# Interface edits in a minibinder against a YolD-like protein

The target is a YolD-like family protein from Brevibacillus, possibly a single domain of it.

Target sequence: MASKIDDLFAMKFMLPEHVAALAEHAYESTLVPRPVLEDDEMAEINRVICTSMNEDFAVTVRYWKETRRGYGEIRQMWGVVERVDTVRKQIKVANDAEFAWIDMRNITAVLA

Starting binder sequence: QPLSREEKKELLRERLEILMQMMRERRRERRRRRARRRRAGPRARRARAAAAAGEAEDAEDALMVAQFNRLLNMLWQL

The two are predicted to dock like this:
Amino acid sequence: MASKIDDLFAMKFMLPEHVAALAEHAYESTLVPRPVLEDDEMAEINRVICTSMNEDFAVTVRYWKETRRGYGEIRQMWGVVERVDTVRKQIKVANDAEFAWIDMRNITAVLA
Amino acid sequence: QPLSREEKKELLRERLEILMQMMRERRRERRRRRARRRRAGPRARRARAAAAAGEAEDAEDALMVAQFNRLLNMLWQL
Repeated sequence: MASKIDDLFAMKFMLPEHVAALAEHAYESTLVPRPVLEDDEMAEINRVICTSMNEDFAVTVRYWKETRRGYGEIRQMWGVVERVDTVRKQIKVANDAEFAWIDMRNITAVLA
Repeated sequence: QPLSREEKKELLRERLEILMQMMRERRRERRRRRARRRRAGPRARRARAAAAAGEAEDAEDALMVAQFNRLLNMLWQL
């Protein structure tokens, strides 16, 4: 196993395509597949969504976003739920700066 | 006559849209009412008739939200 100094030296002389491949592999190792929620978790999420939309309080929506085939990141959006699109299964979350449409199938938590 | 899965989904979506529109309109009215109460000051907020009306609207609102949540959960199961 190369020492830390040897690793730094090796990186200096690496071809650009090798550096890019290592970075891509490292990024891909941080990704997760779409989480599968239990029914009670989905029901709680839907309850908080309905309450936010009705009572005008902001929530933090944690959701999975696909960035590679079948794999992705967990992201967050803060705001009030403005609408539910039942055909596309999306919610509109908005704050003073921005809005986002988030796929309900990708939501992992909604925190008041 | 039993409904197909797709017919059930469409009926749920139609009902959810109606409820959602009603909830949004009531939210707008609550915002306007809260704004009027802030301008009117504490004395007007204590008016007995206004308090009774607010309680009835809160109860009706809770029933509407519960129905919306129930139908949304049913749609997700289909």

All structures and binding outcomes here are computational predictions, and none has been measured.

1. The first round changes D to N at binder position 61 and yields a better predicted binder. On the binder's second helix, D61 only grazes target N54, whereas N61 hydrogen-bonds to it. A neutral amide can both donate and accept hydrogen bonds, which probably suits this partner, and it removes a negative charge near an acidic stretch of the target. This design becomes the incumbent, the best so far.

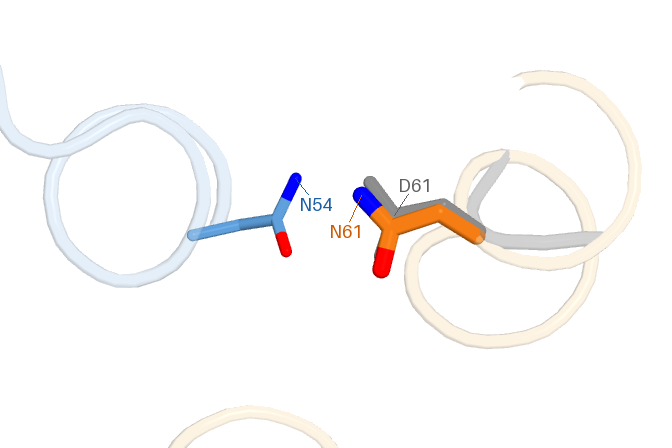
D to N at position 61 beside target N54, with the old side chain in gray, the new in orange and target residues in blue. The close-ups each come from a single predicted structure, whose polar contacts are dashed; only those that persist from model to model count as bonds in the text.

2. With R to L at position 30 and R to K at position 31, the design is a poorer predicted binder. Leucine cannot replace the hydrogen bond from R30, on the first helix, to the backbone of target N54. K31 gains a salt bridge to target D56, but binder R27 and R34 lose theirs to target E82 and D56. These polar losses seem to outweigh the gain, and both edits are dropped.

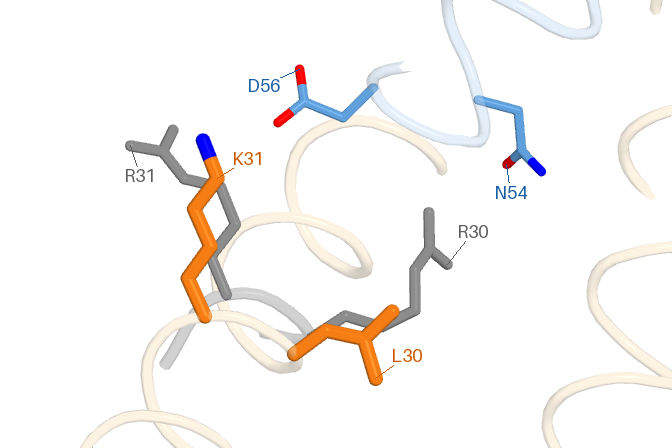
R to L at position 30 and R to K at position 31, with target N54 and D56.

3. Combining R to A at position 27, V to Y at position 65 and N to E at position 69 also makes a poorer predicted binder. Alanine gives up the arginine's hydrogen bond to the backbone of target M53 and its salt bridge to target E82. Y65 trades contact with target C50 for a hydrogen bond to target N54, while E69 keeps the same neighbors. Losing R27 is a plausible cause, though it is not tested alone. The incumbent stays.

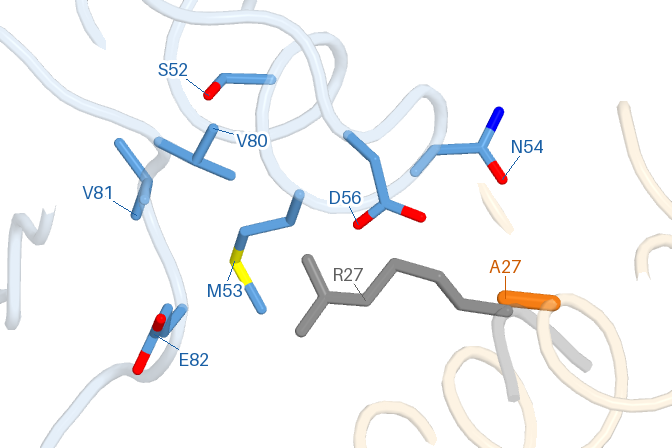
R to A at position 27, with target residues including M53, D56 and E82.

4. The edits R to K at position 27, N to H at position 61 and L to N at position 75 give a much poorer predicted binder. No reliable bound arrangement emerges, so the new contacts are unknown. The incumbent, which is retained, uses these positions to engage target M53, D56 and E82, to hydrogen-bond to target N54 and to rest against target T86, respectively. The damage cannot be assigned among them.

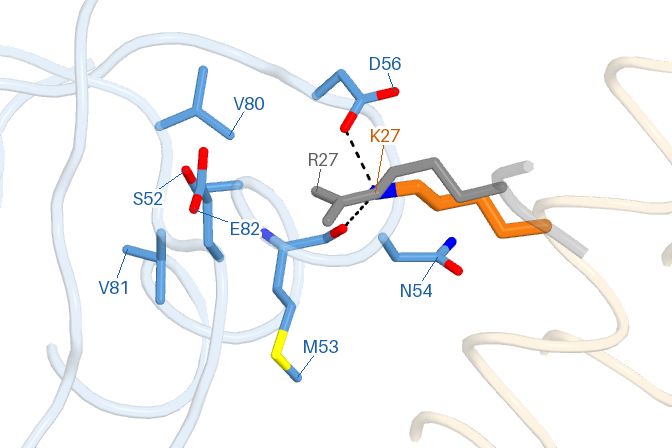
R to K at position 27, with target M53, D56, E82 and their neighbors.

5. A single edit, F to Y at position 68, produces a much poorer predicted binder. The phenylalanine lies against target C50, M53 and V84, and the variant cannot be placed on the target with confidence. Tyrosine adds only a hydroxyl, so the likely explanation is a snug, nonpolar site with no room or hydrogen-bond partner for it. F68 stays.

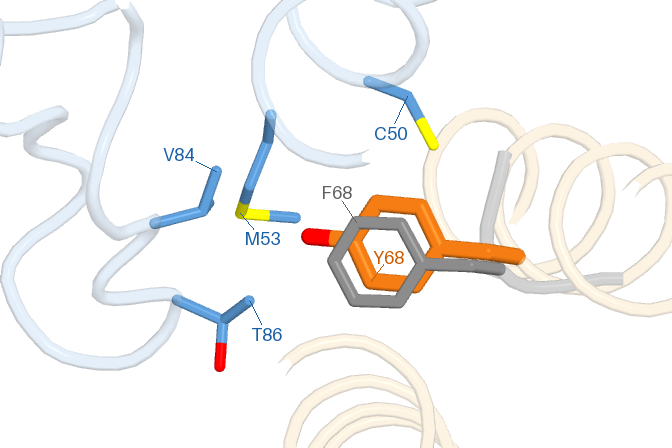
F to Y at position 68, with target C50, M53, V84 and T86.

6. Changing N to K at position 61 leaves a poorer predicted binder. The lysine merely brushes target N54 and E55, forming neither the asparagine's hydrogen bond nor a salt bridge. Binder R34 also loses its pairing with target D56. As in round 1, a short neutral amide appears to fit better than a charged group, and N61 is kept.

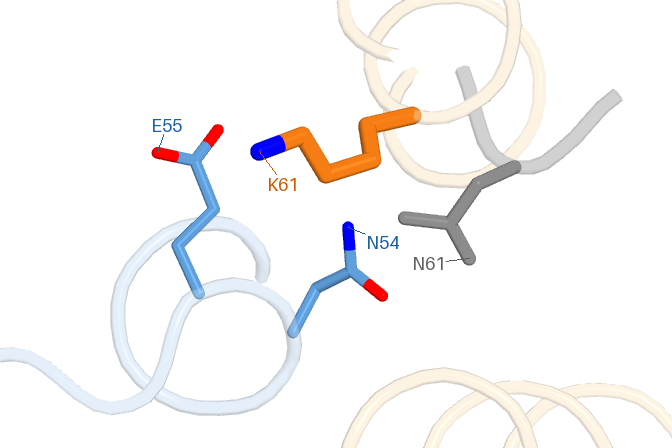
N to K at position 61, near target N54 and E55.

7. Together, K to E at position 9 and E to D at position 17 make a better predicted binder. Neither of these first-helix positions previously holds a lasting contact. Now E9 forms a salt bridge with target K89, D17 hydrogen-bonds to target T86, and binder L72 reaches target M104. The charge reversal complements the lysine, and the shorter acid may align better with the threonine hydroxyl, though their shares cannot be separated. Both edits enter the incumbent.

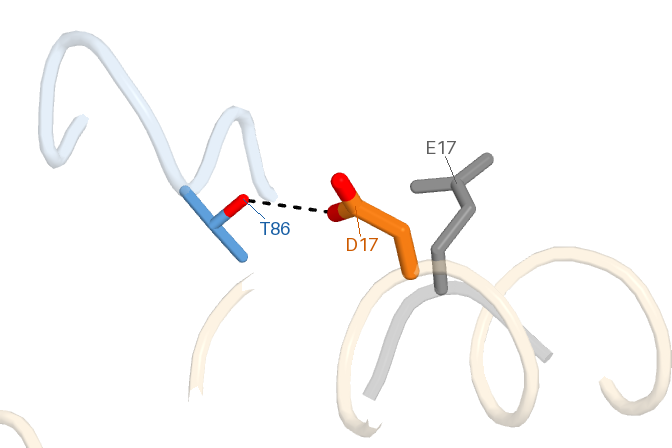
E to D at position 17, beside target T86.

8. This round applies E to K at position 9, R to L at position 31 and L to I at position 72, and the result is a much poorer predicted binder. K9 forfeits the salt bridge to target K89, and L31 those to target D56 and E82. The differently branched I72 still meets target N46 but no longer M104. Binder D17 also loses its hydrogen bond. Losses spread across the interface probably add up, and the variant is discarded.

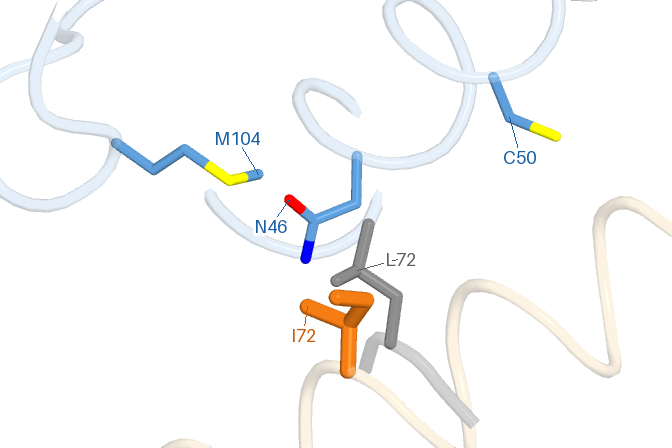
L to I at position 72, with target N46, C50 and M104.

9. After L to I at position 12 and N to Q at position 69, the design is a comparable predicted binder. Position 12 does not engage the target in either form. The longer Q69 adds target R47 to its contact with C50, without evident benefit, so neither edit is adopted.

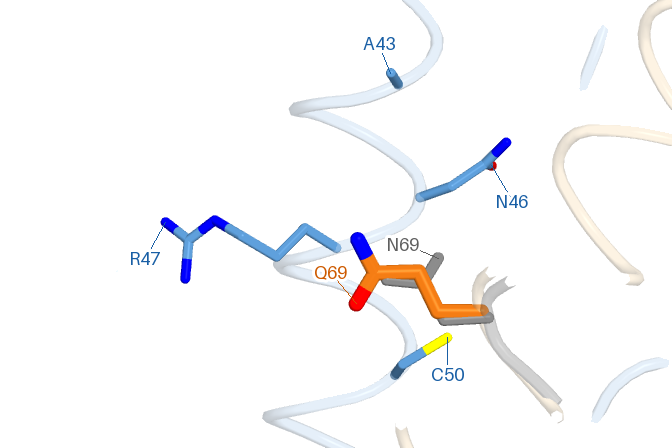
N to Q at position 69, with target A43, N46, R47 and C50.

10. With E to R at position 9, N to E at position 61 and V to I at position 65, a much poorer predicted binder results. E61 preserves the hydrogen bond to target N54, and I65 adds contact with target C50. However, R9 cannot pair with target K89, and binder D17 again loses its bond to target T86. The parallel with round 8 suggests that a positive charge at position 9 is unfavorable, although other edits accompany it both times. The incumbent stands.

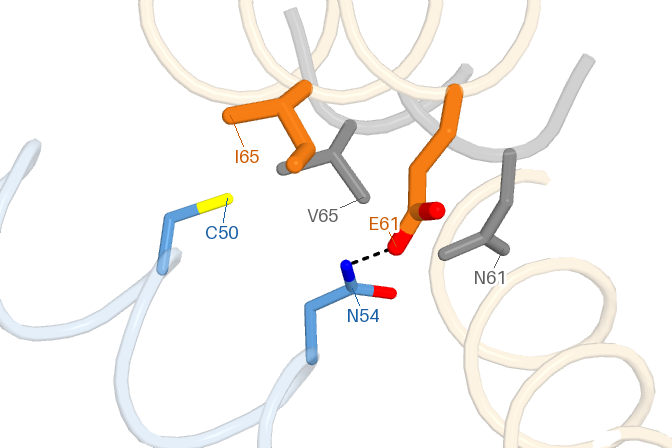
V to I at position 65 and N to E at position 61, with target C50 and N54.

11. The edits M to Q at position 20, N to Q at position 69 and W to L at position 76 deliver a better predicted binder. Q20 gives up the methionine's contacts with target M53 and R83 but hydrogen-bonds to the backbone of target V84. The smaller L76 leaves target M42 and R105, keeps M104 and meets K89, while binder L75 settles against target T86 and K89. Q69 again reaches target R47. Since that edit brought no gain in round 9, position 20, position 76 or both probably account for the improvement. All three are carried forward.

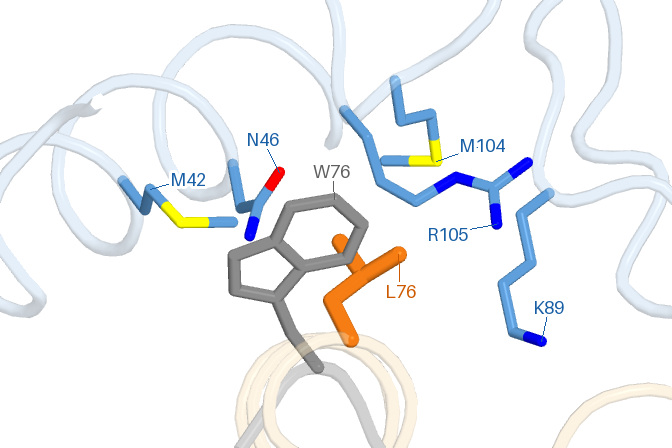
W to L at position 76, with target M42, N46, K89, M104 and R105.

12. Tested alone, L to I at position 12 gives an essentially equivalent predicted binder. Neither isomer has a persistent target contact, which fits the lack of effect. L12 remains.

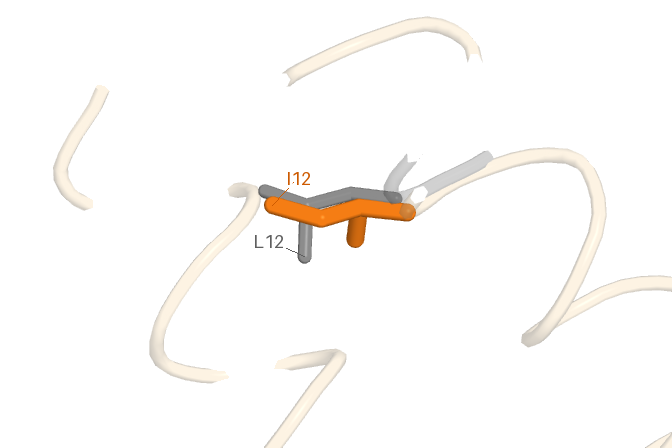
L to I at position 12, with no target residue close enough to draw.

13. Introducing L to N at position 16, D to P at position 17 and Q to V at position 69 makes a much poorer predicted binder, with no dependable model of the complex. In the incumbent, L16 and D17 both engage target T86, and Q69 lies against target R47 and C50. Proline cannot reproduce the aspartate's hydrogen bond and may distort the first helix, but its effect is not isolated. All three edits are rejected.

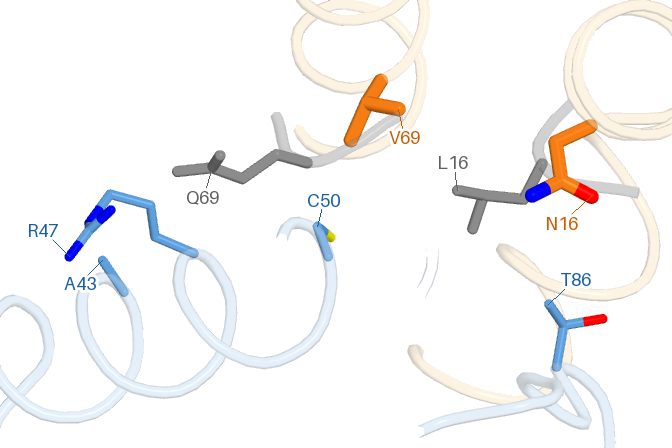
Q to V at position 69 and L to N at position 16, laid onto the earlier design's pose, with target A43, R47, C50 and T86.

14. The pair M to Q at position 22 and A to I at position 56 leaves a similar predicted binder. Both binder positions stay out of regular contact with the target, so their altered polarity and bulk apparently matter little. The incumbent is unchanged.

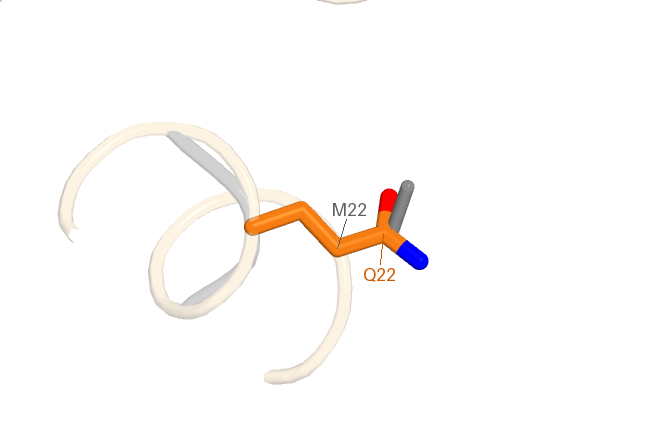
M to Q at position 22, with no target residue near enough to show.

15. Changing R to L at position 13, R to Y at position 31 and N to F at position 73 gives a poorer predicted binder. L13 still lies against target T86 and V87, but Y31 loses the salt bridges to target D56 and E82. F73 exchanges a hydrogen bond to target N46 for contact with target D39 and M42. Binder E9 also parts from target K89. The added hydrophobic surface seems not to repay the lost polar interactions, and the edits are dropped.

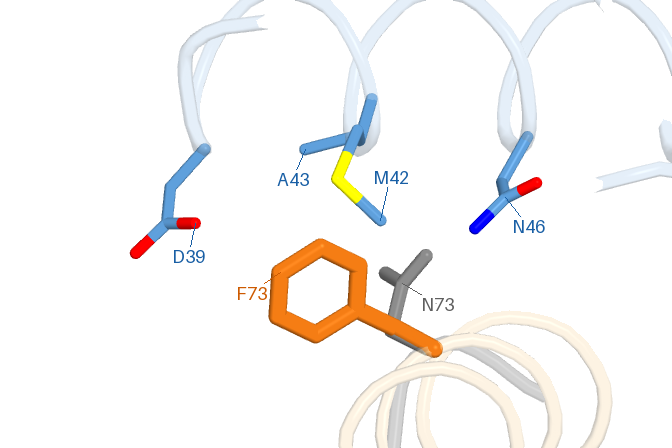
N to F at position 73, with target D39, M42, A43 and N46.

16. With R to G at position 43 and Q to E at position 69, the design is neither a better nor a poorer predicted binder. Position 43 lies in the binder's loop, free of stable target contact. E69 meets target R47 and C50 as glutamine does, and no salt bridge appears despite the neighboring arginine. The incumbent holds.

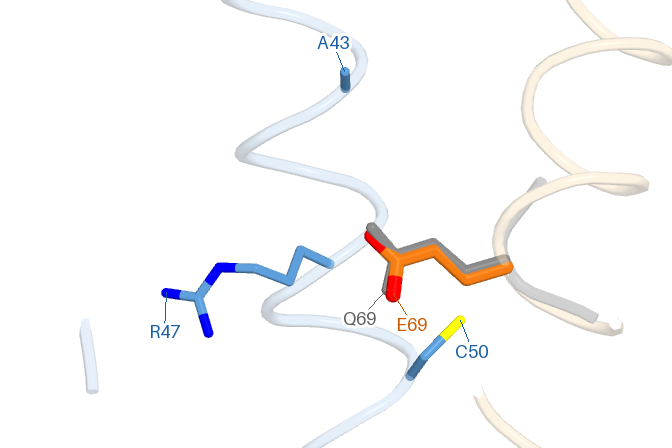
Q to E at position 69, with target A43, R47 and C50.

17. The edits Q to H at position 20 and Q to W at position 69 yield a comparable predicted binder. H20 preserves the hydrogen bond to the backbone of target V84 and adds contact with target M53 and R83. W69 spreads onto target A43 and N46 and hydrogen-bonds to the A43 backbone, while binder L72 loses touch with target N46. The broader contact brings no clear advantage, and both glutamines stay.

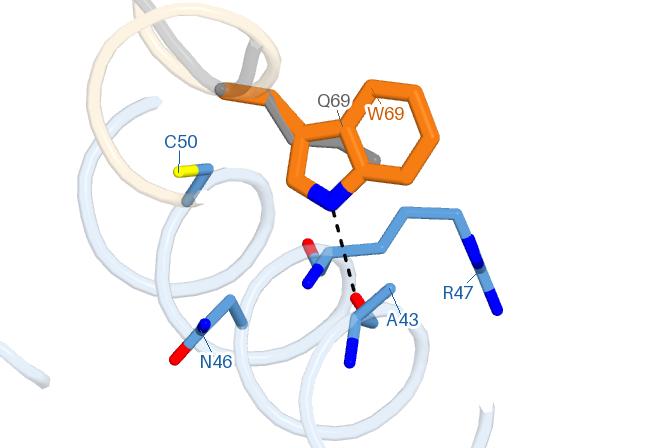
Q to W at position 69, with target A43, N46, R47 and C50.

18. Combining L to Y at position 16, L to M at position 76 and Q to A at position 77 produces a much poorer predicted binder. Y16 adds target V84 to its contact with T86, M76 keeps the leucine's partners, and A77 loses only a glancing contact with target D39. These local changes do not explain so large a decline. Farther away, binder R27, R31 and R34 lose bonds to target E82 or D56, perhaps because the bulky tyrosine shifts the first helix. The incumbent is retained.

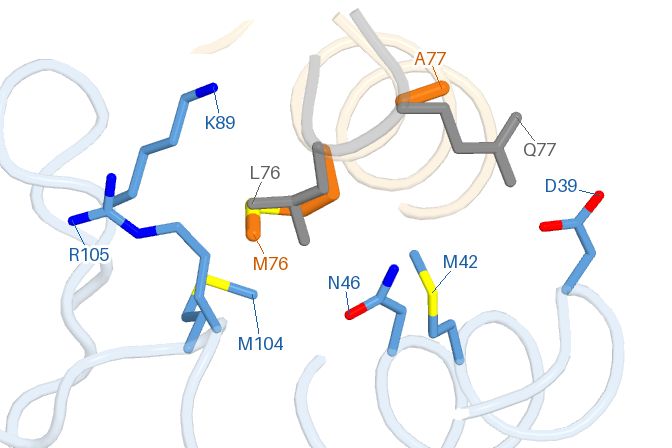
L to M at position 76 and Q to A at position 77, with target residues including D39, K89 and M104.

19. With R to G at position 27, V to A at position 65 and L to M at position 75, the design is a poorer predicted binder. A65 and M75 keep their target partners. Glycine, which also tends to destabilize helices, abandons the salt bridges to target D56 and E82 and the hydrogen bonds to the backbone of target M53, V81 and E82. Binder R30, R31 and R34 lose bonds too, suggesting that R27 supports their network. None of the edits is kept.

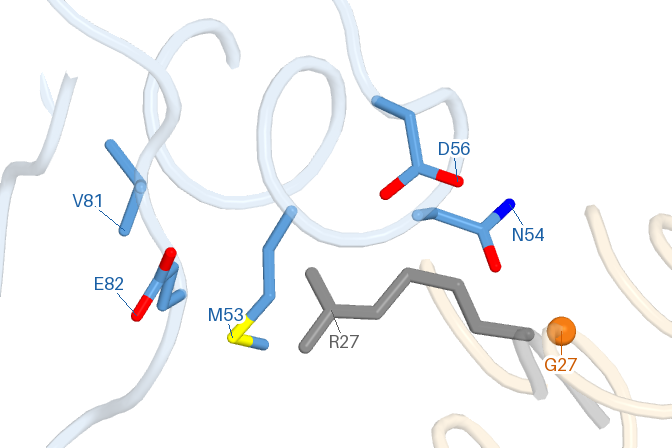
R to G at position 27, with target M53, N54, D56, V81 and E82.

The best design overall is the incumbent from round 11, which also carries the edits of rounds 1 and 7. It is a much better predicted binder than the starting design, and its interface is modelled with confidence.

Final binder sequence: QPLSREEKEELLRERLDILQQMMRERRRERRRRRARRRRAGPRARRARAAAAAGEAEDAENALMVAQFQRLLNMLLQL

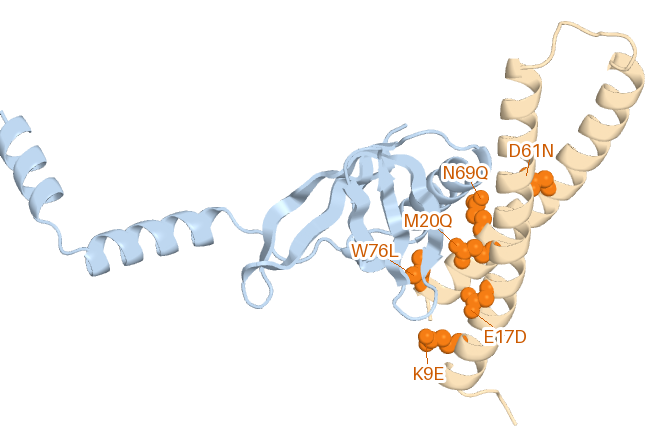
The final complex, with the target in pale blue, the binder in pale orange and side chains that differ from the start as orange spheres.

Against this target, the predictions favor a nonpolar center bordered by well-matched polar groups. At the center, binder position 68 wants phenylalanine against target C50, M53 and V84, while leucines at 72, 75 and 76 cover target N46, T86, K89 and M104. On the first helix, arginines at 27, 31 and 34 complement target D56 and E82, and R30 joins a neutral amide at 61 in bonding to target N54. The favored design also has an acid at 9 for target K89, leucine at 16 and aspartate at 17 for target T86, a hydrogen-bonding side chain at 20 for the target V84 backbone, and asparagine at 73 for target N46. Position 69 accepts glutamine, glutamate or tryptophan, and positions 12, 22, 43 and 56 appear indifferent to the edits tried.

The clearest things to avoid are tyrosine at 68 and a charged residue in place of N61. Evidence from combined edits also argues against a positive charge at 9, proline at 17, replacing L16 or R27, and trading the polar contacts at 30, 31 or 73 for hydrophobic bulk.